# Nanobody variants against a Rhodococcus general stress protein

Target, the Rhodococcus general stress protein FMN-binding split barrel domain-containing protein: MAAENVEKLHALLRTLDTVMVTTVDDQNRLISRPMALRMGDFGGTLFFLAPTNSRIISHIAARSAVNISFTSANSSVSLTGTADFTTNYNSVAEHWHSMLAPWLPRGTTGAALIEVTIDEARFWSVPHGSTGATGA

Starting nanobody, numbered sequentially along the chain: QVQLVESGGGLVQAEGSLRLSCLVSGDIFSRALLGWYRQAPGKQREFVARISRLGIIRYADSVRGRFTISKDNSKKTLYLQMGSLQPEDTAVYYCRLGYLNSYWGQGTQVTVSS

In silico complex, binder last:
């Protein structure tokens, strides 16, 4: 069961360029934004890059609880996670990719690496061949 | 299956030290978020310390400077070195592992006498 869910989650994530990341702000509100997903060897951890002075970093610094959500053709997924971040140069550089340049025009300079450990994954899918019990 | 076994608890005098260990069965240890929590009688379980896969460490304010978390991937063991112990550190200490789920040990009792 656990190994099957890991493979399912990994397969779904590989189809995505971005996912929605939700953090808690200083007014205890849930704030969401799309983030470019950095996939390497998936092992229950997701990585994102952001400017060190961005709102997401300030939110995570104060409250580590996050949610990551996405949909694909047949599945919707909610990931409950614990976020940490680092400005360690080697860690940031290891996760850099040139496709991130529009979001990080100074490259790794002034960037932070966000590490999200998945604490729980929830999946929803429409059964194949369903007759359209969809209106609700 | 993932199992976590804590050890190293016991009775210690105030200002004393203890080292807790958590042995983890299974091969997800090196990829997991590892942490220590504690629960005193009549209180909610509270965060103590964690160390992420990348080695990012966080401490609760109440223990920073006194406790040190570390891990040994080859031994699949998480440690908590507790120094300058005070009676308010008395609690059951739990090891936690996060990897697509949360896994908990059964806890080890730490008692700090005055």
């Amino acid at each position: 069961m656990a190994a099957e869910n890991v493979e399912k989650l990994h397969a779904l994530l590989r189809t995505l360029d971005t996912v929605m990341v939700t953090t808690v702000d200083d007014q205890n509100r849930l704030i969401s934004r799309p983030m470019a997903l950095r996939m390497g060897d998936f092992g229950g951890t997701l990585f994102f890059l952001a400017p060190t002075n961005s709102r997401i970093i300030s939110h995570i610094a104060a409250r580590s609880a996050v949610n990551i959500s996405f949909t694909s053709a047949n599945s919707s997924v909610s990931l409950t996670g614990t976020a940490d971040f680092t400005t360690n140069y080697n860690s940031v550089a290891e996760h850099w990719h040139s496709m991130l340049a529009p979001w990080l025009p100074r490259g790794t300079t002034g960037a932070a690496l966000i590490e999200v450990t998945i604490d729980e994954a929830r999946f929803w899918s429409v059964p194949h061949g369903s007759t359209g019990a969809t209106g609700a | 299956q993932v199992q976590l076994v804590e050890s190293g608890g016991g009775l210690v005098q105030a200002e004393g030290s203890l080292r807790l260990s958590c042995l983890v069965s299974g091969d997800i240890f090196s990829r997991a978020l590892l942490g220590w929590y504690r629960q005193a009688p009549g209180k909610q379980r509270e965060f103590v310390a964690r160390i992420s896969r990348l080695g990012i460490i966080r401490y609760a304010d109440s223990v920073r400077g006194r406790f040190t978390i570390s891990k040994d991937n080859s031994k699949k063991t998480l440690y908590l070195q507790m120094g300058s112990l005070q009676p308010e550190d008395t609690a059951v200490y739990y090891c936690r592992l996060g990897y697509l789920n949360s896994y908990w040990g059964q806890g080890t009792q730490v008692t700090v006498s005055s």

All structures and binding changes here are computed predictions, not measurements.

## 1. Arg53Glu and Leu100Pro

The binder's Arg53, in CDR2, grazes the target's Asp41, Gly43, Thr45 and Glu115. Its Leu100, in CDR3, nestles against the target's Val6, Gly44 and Ile118, hydrogen-bonding backbone to backbone with Ile118.

Predicted engagement of the target wanes sharply, and no reliable pose emerges. Proline cannot donate a backbone hydrogen bond, and glutamate would face acidic neighbours, so either could be responsible.

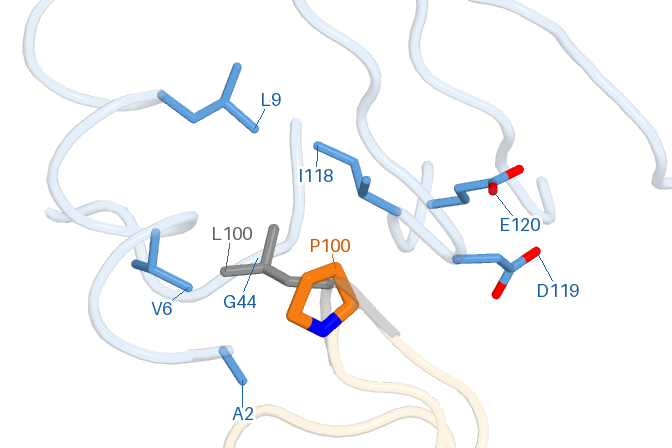
Leu100Pro near the target's Val6, Gly44 and Ile118, with the old side chain gray, the new one orange and target residues blue. Here and below, any dashes link polar atoms that lie close in one sampled model; a bond that most other predictions lack is treated as absent in the text.

## 2. Asn101Arg and Ser102Gln

In CDR3, Asn101 shares a backbone hydrogen bond with the target's Asp119, which Ser102 only brushes.

With these replacements, the binder is predicted to hold the target more firmly, and this becomes the working design. The contacts stay the same, leaving the gain unexplained.

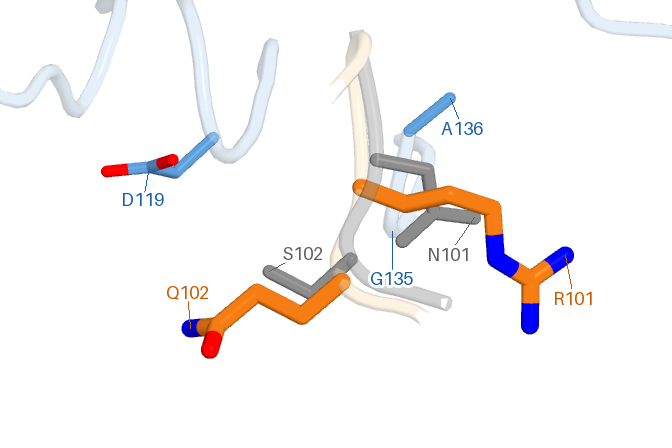
Asn101Arg and Ser102Gln with the target's Asp119.

## 3. Leu33Val and Ile56Leu

Leu33 of CDR1 rests against the target's Thr82 and Thr117, while Ile56 of CDR2 lies along its Asp84, Phe85 and Thr86.

With both applied, predicted binding is greatly reduced, and the placement becomes uncertain. Both positions stay hydrophobic, suggesting that reach or branching matters for at least one.

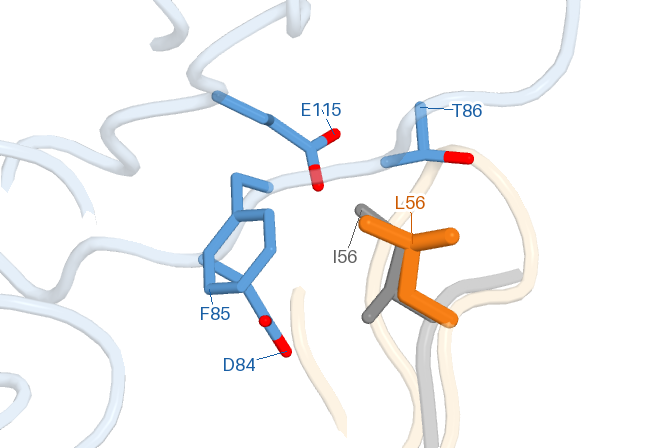
Ile56Leu by the target's Asp84, Phe85 and Thr86.

## 4. Arg58Gln

Arg58 of CDR2 hydrogen-bonds to the backbone of the target's Ile60 and Ala61.

This variant weakens predicted binding severely. Gln58 loses those bonds and only skims the target's Asp84, probably lacking the length and charge that suit arginine to backbone carbonyls at a helix end.

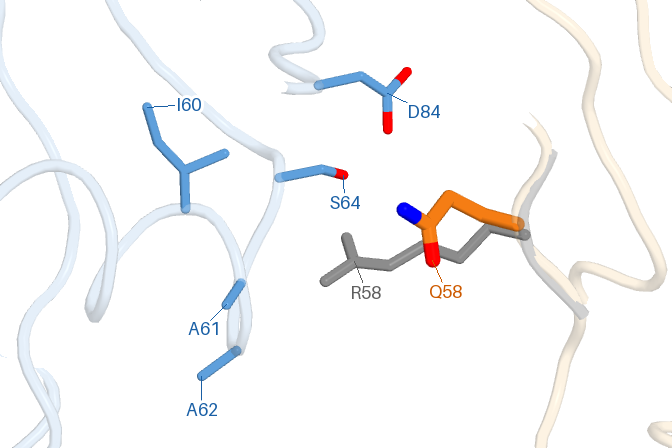
Arg58Gln near the target's Ile60, Ala61 and Asp84.

## 5. Arg50Asn and Leu54Asn

In CDR2, Arg50 forms a salt bridge with the target's Asp84. Leu54 leans on the target's Phe47 and Glu115, with a backbone hydrogen bond to the latter.

Modelled engagement falls steeply, with no dependable pose. Losing the charge pair, putting a polar group against an aromatic ring, or both could explain it.

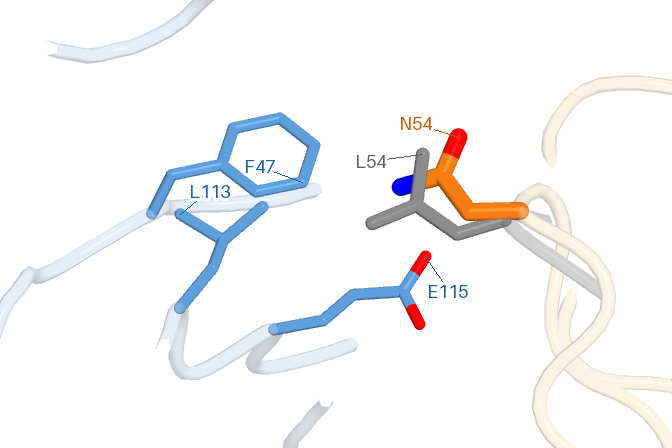
Leu54Asn, laid onto the earlier design's pose, by the target's Phe47 and Glu115.

## 6. Tyr99Pro

Tyr99 of CDR3 lies against the target's Gly43.

With Tyr99Pro, the binder is expected to hold the target far less firmly, and cannot be placed with confidence. Proline's ring may distort the loop just before the binder's Leu100.

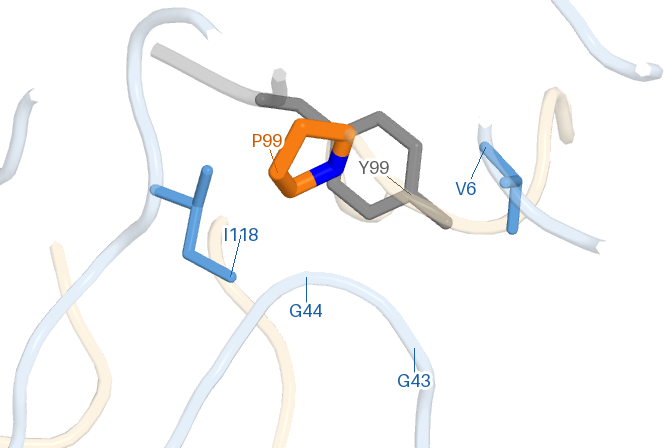
Tyr99Pro near the target's Gly43 and Gly44.

## 7. Tyr99Leu

The same tyrosine, over the target's Gly43, now becomes leucine.

With Tyr99Leu applied, predicted binding is enhanced, and the replacement joins the working design. Leu99 settles against the target's Gly44. A smaller aliphatic side chain may fit this glycine turn better than an aromatic ring, without proline's backbone constraint.

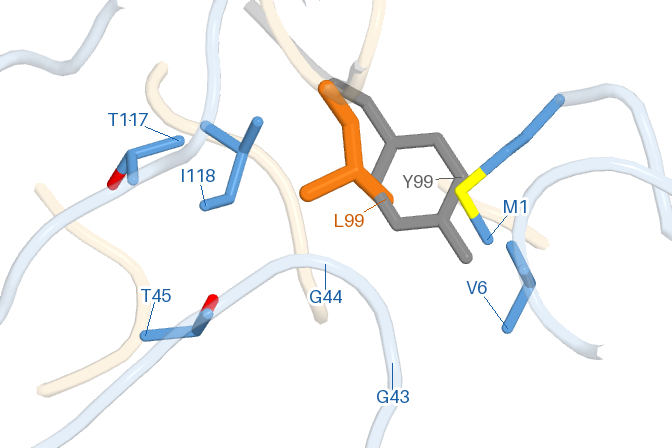
Tyr99Leu beside the target's Gly43 and Gly44.

## 8. Arg50His and Gly98Ala

Arg50 pairs with the target's Asp84, and Gly98 of CDR3 just reaches its Thr117.

Relative to the working design, this variant improves predicted binding, and both replacements are kept. His50 sits against Asp84 and hydrogen-bonds to it, while Ala98 lightly meets the target's Thr117, Ile118 and Asp119. The binder's Arg58 gains contact with the target's Ser64 and a hydrogen bond to its Ala83 backbone, and Leu100 reaches the target's Phe42. Histidine may leave Arg58 more room, or alanine may steady CDR3; their contributions cannot be separated.

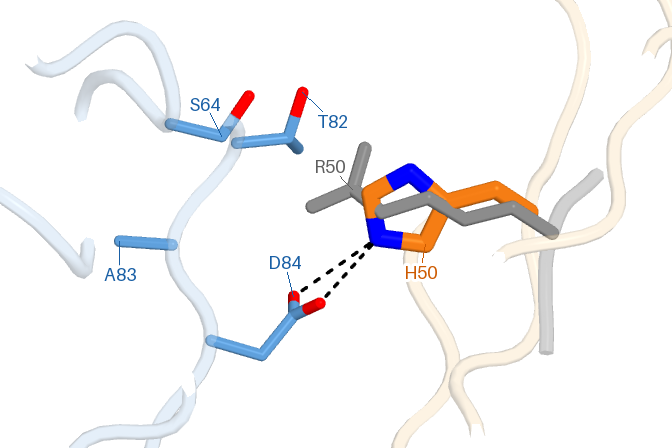
Arg50His near the target's Ser64, Thr82, Ala83 and Asp84.

## 9. His50Phe

His50 provides both packing and a hydrogen bond to the target's Asp84.

Predicted engagement drops heavily, leaving no trustworthy pose. Phenylalanine keeps a ring but offers the carboxylate no hydrogen-bond donor, so polar pairing appears to matter here.

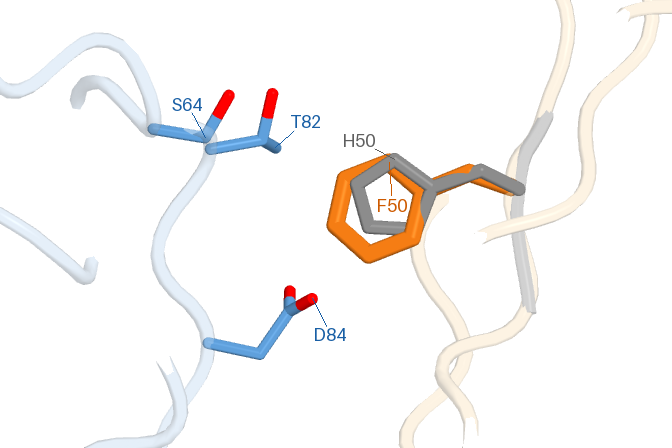
His50Phe, laid onto the earlier design's pose, by the target's Asp84.

## 10. Ser52Asn and Leu54Met

Ser52 of CDR2 hydrogen-bonds to the target's Glu115, and Leu54 contacts both Glu115 and Phe47.

With this pair, the modelled binder holds the target less firmly. Asn52 loses the hydrogen bond, while Met54 trades Phe47 for the target's Thr86 and loses the backbone bond. The binder's Arg53 gains a salt bridge to Glu115, and its Gln102 closes on the target's Asp119, apparently without making up the loss.

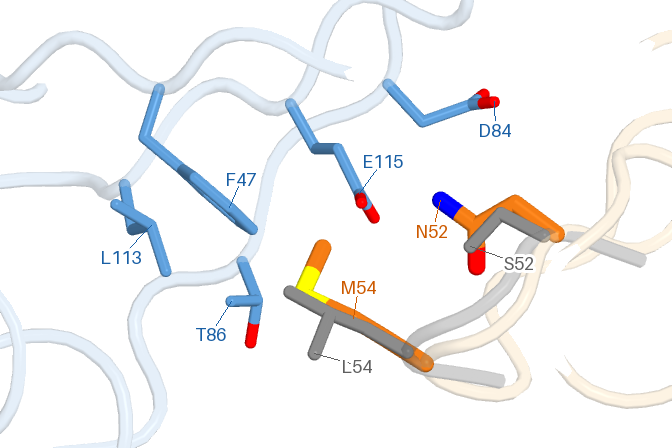
Ser52Asn and Leu54Met among the target's Phe47, Thr86 and Glu115.

## 11. Arg58Asn and Arg101Ala

Arg58 now bonds to the target's backbone at Ile60, Ala61 and Ala83, contacts Ser64 and forms a salt bridge with Asp84. Arg101 by this stage only grazes the target's Met1, Ala2, Ile118 and Asp119.

With both applied, binding is expected to be much reduced. Asn58 retains just a faint contact with Asp84, while Ala101 regains the backbone bond to Asp119. Given the Arg58Gln result, position 58 is the likelier cause.

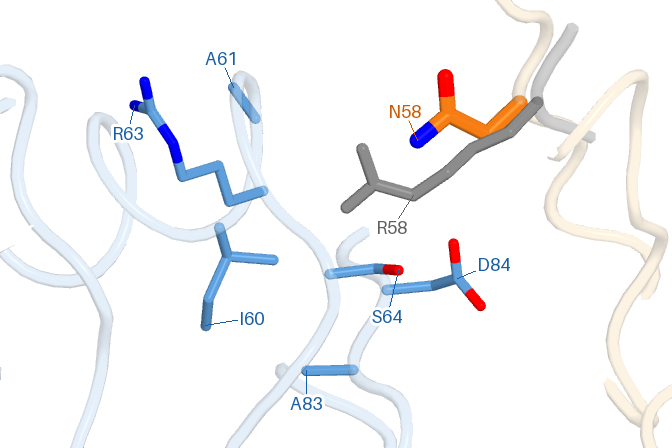
Arg58Asn near the target's Ile60, Ala61, Ser64, Ala83 and Asp84.

## 12. Arg31Lys and Arg101Asn

Arg31 of CDR1 hydrogen-bonds to the backbone of the target's Gly43, and Arg101 sits loosely by its N-terminus and Asp119.

This variant does essentially nothing to predicted binding, and the working design stands. Lys31 gives up the bond and brushes the target's Thr45, while Asn101 remains loosely engaged. Neither arginine seems essential.

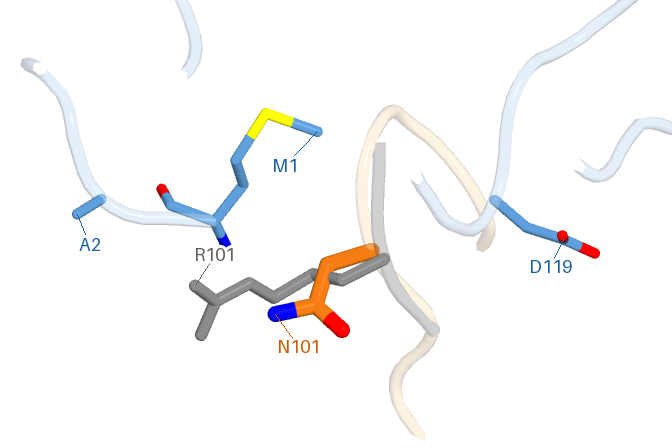
Arg101Asn near the target's Met1, Ala2 and Asp119.

## 13. Ile56Met and Leu100Lys

Ile56 covers the target's strand from Asp84 to Thr86. Leu100 tucks among the target's Val6, Phe42, Gly44 and Ile118, with its backbone bond to Ile118.

Computed engagement collapses, and the pose is unresolved. Lysine would bring charge into a hydrophobic patch, and flexible methionine may fit the strand less snugly.

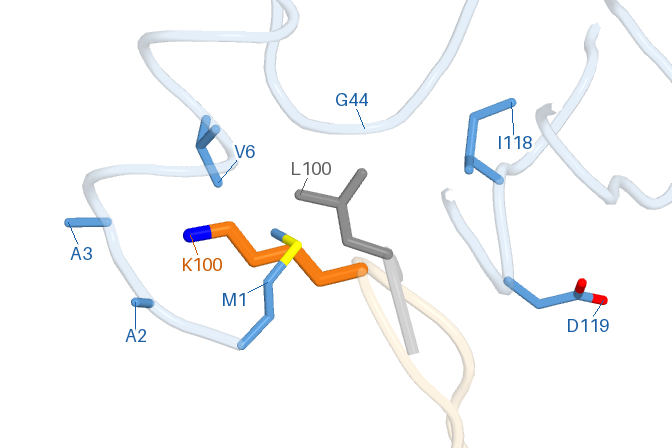
Leu100Lys, laid onto the earlier design's pose, by the target's Val6, Gly44 and Ile118.

## 14. Leu54Ala and Leu99Arg

Leu54 lies against the target's Phe47 and Glu115, and Leu99 against its Gly44.

With these replacements, the binder's predicted hold is far weaker. Ala54 keeps the backbone bond to Glu115 but loses the packing, and Arg99 swaps its Gly44 contact for a hydrogen bond to the target's Gly43 backbone. Hydrogen bonds evidently do not compensate for the lost nonpolar contact.

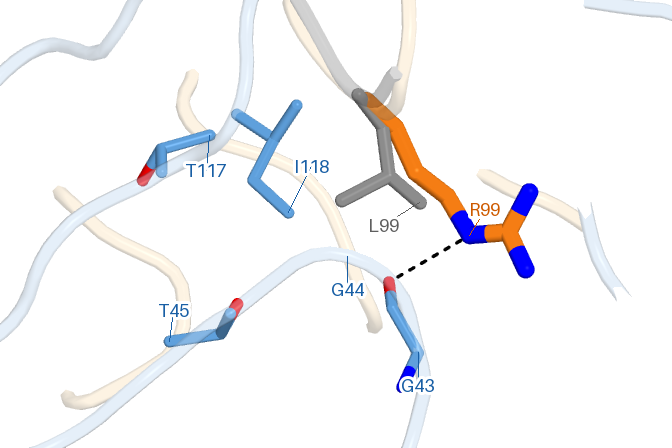
Leu99Arg beside the target's Gly43 and Gly44.

## 15. Arg53His and Arg101Tyr

Arg53 lightly meets the target's Thr45 and Glu115, and Arg101 skirts its N-terminus, Ile118 and Asp119.

With both applied, modelled binding is reduced. His53 only grazes Glu115, and Tyr101 restores the backbone bond to Asp119, but the binder's Leu100 loses the target's Phe42. That slip, or less positive charge beside acidic residues, may account for the decline.

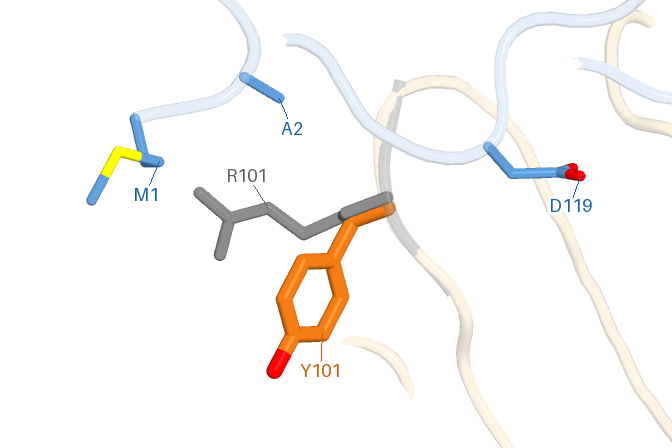
Arg101Tyr near the target's Met1, Ala2 and Asp119.

## 16. Leu33Ile and Ser52Glu

Leu33 spans the target's Thr82 and Thr117, and Ser52 hydrogen-bonds to its Glu115.

This variant cuts predicted binding drastically, and no convincing pose is found. Glu52 would probably repel Glu115, and a beta-branched residue at 33 may fit poorly, though neither effect is isolated.

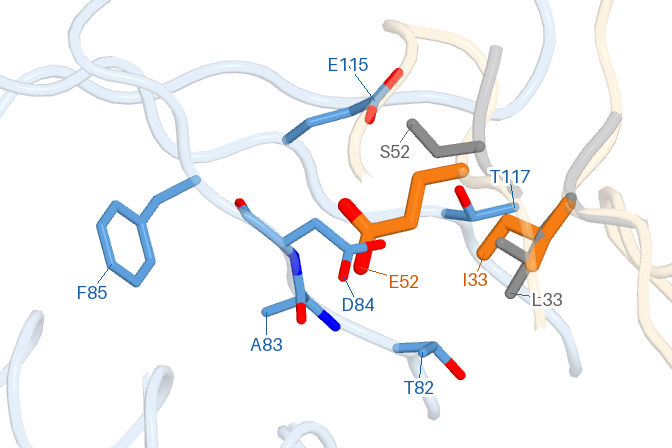
Leu33Ile and Ser52Glu, laid onto the earlier design's pose, near the target's Thr82, Glu115 and Thr117.

## What this target wants from a binder

The best design is variant 8, carrying Arg50His, Gly98Ala, Tyr99Leu, Asn101Arg and Ser102Gln. It has a confidently modelled interface and is predicted to bind far better than the starting nanobody.

Final sequence: QVQLVESGGGLVQAEGSLRLSCLVSGDIFSRALLGWYRQAPGKQREFVAHISRLGIIRYADSVRGRFTISKDNSKKTLYLQMGSLQPEDTAVYYCRLALLRQYWGQGTQVTVSS

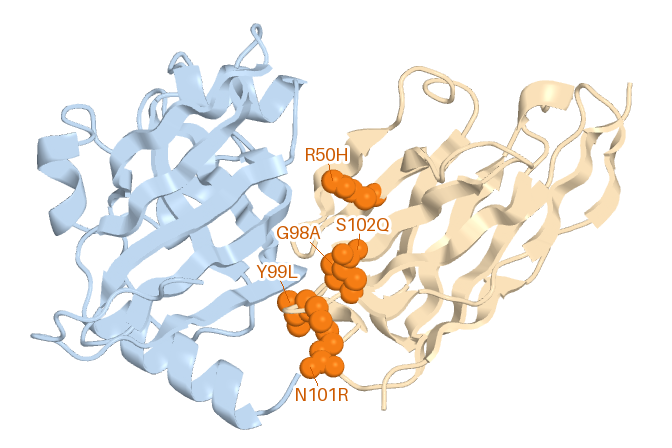
The final complex, with the target pale blue, the binder pale orange and side chains that differ from the start as orange spheres.

The predictions favor hydrogen-bond donors and positive charge facing the target's acidic strand residues: the binder's His50 and Arg58 at Asp84, Ser52 at Glu115, and Arg96, never varied, at Asp119. Arg58 also seems to need its length to reach the target's Ile60 and Ala61 backbone.

They also favor well-fitted aliphatic side chains: Leu33 over the target's Thr82 and Thr117, Leu54 against Phe47, Ile56 along Asp84 to Thr86, Leu99 at Gly44, and Leu100 in the Val6, Phe42 and Ile118 patch, with its backbone bond intact. Apart from Leu99, the evidence for these comes from paired replacements. Binder positions 31 and 101 look more forgiving.

The clearest things to avoid in the binder are shorter, neutral side chains at 58, phenylalanine at 50 and proline at 99. Less certainly, the predictions argue against acidic residues near the target's Glu115, proline at binder position 100, and shrinking, reshaping or adding polarity to the aliphatic contacts.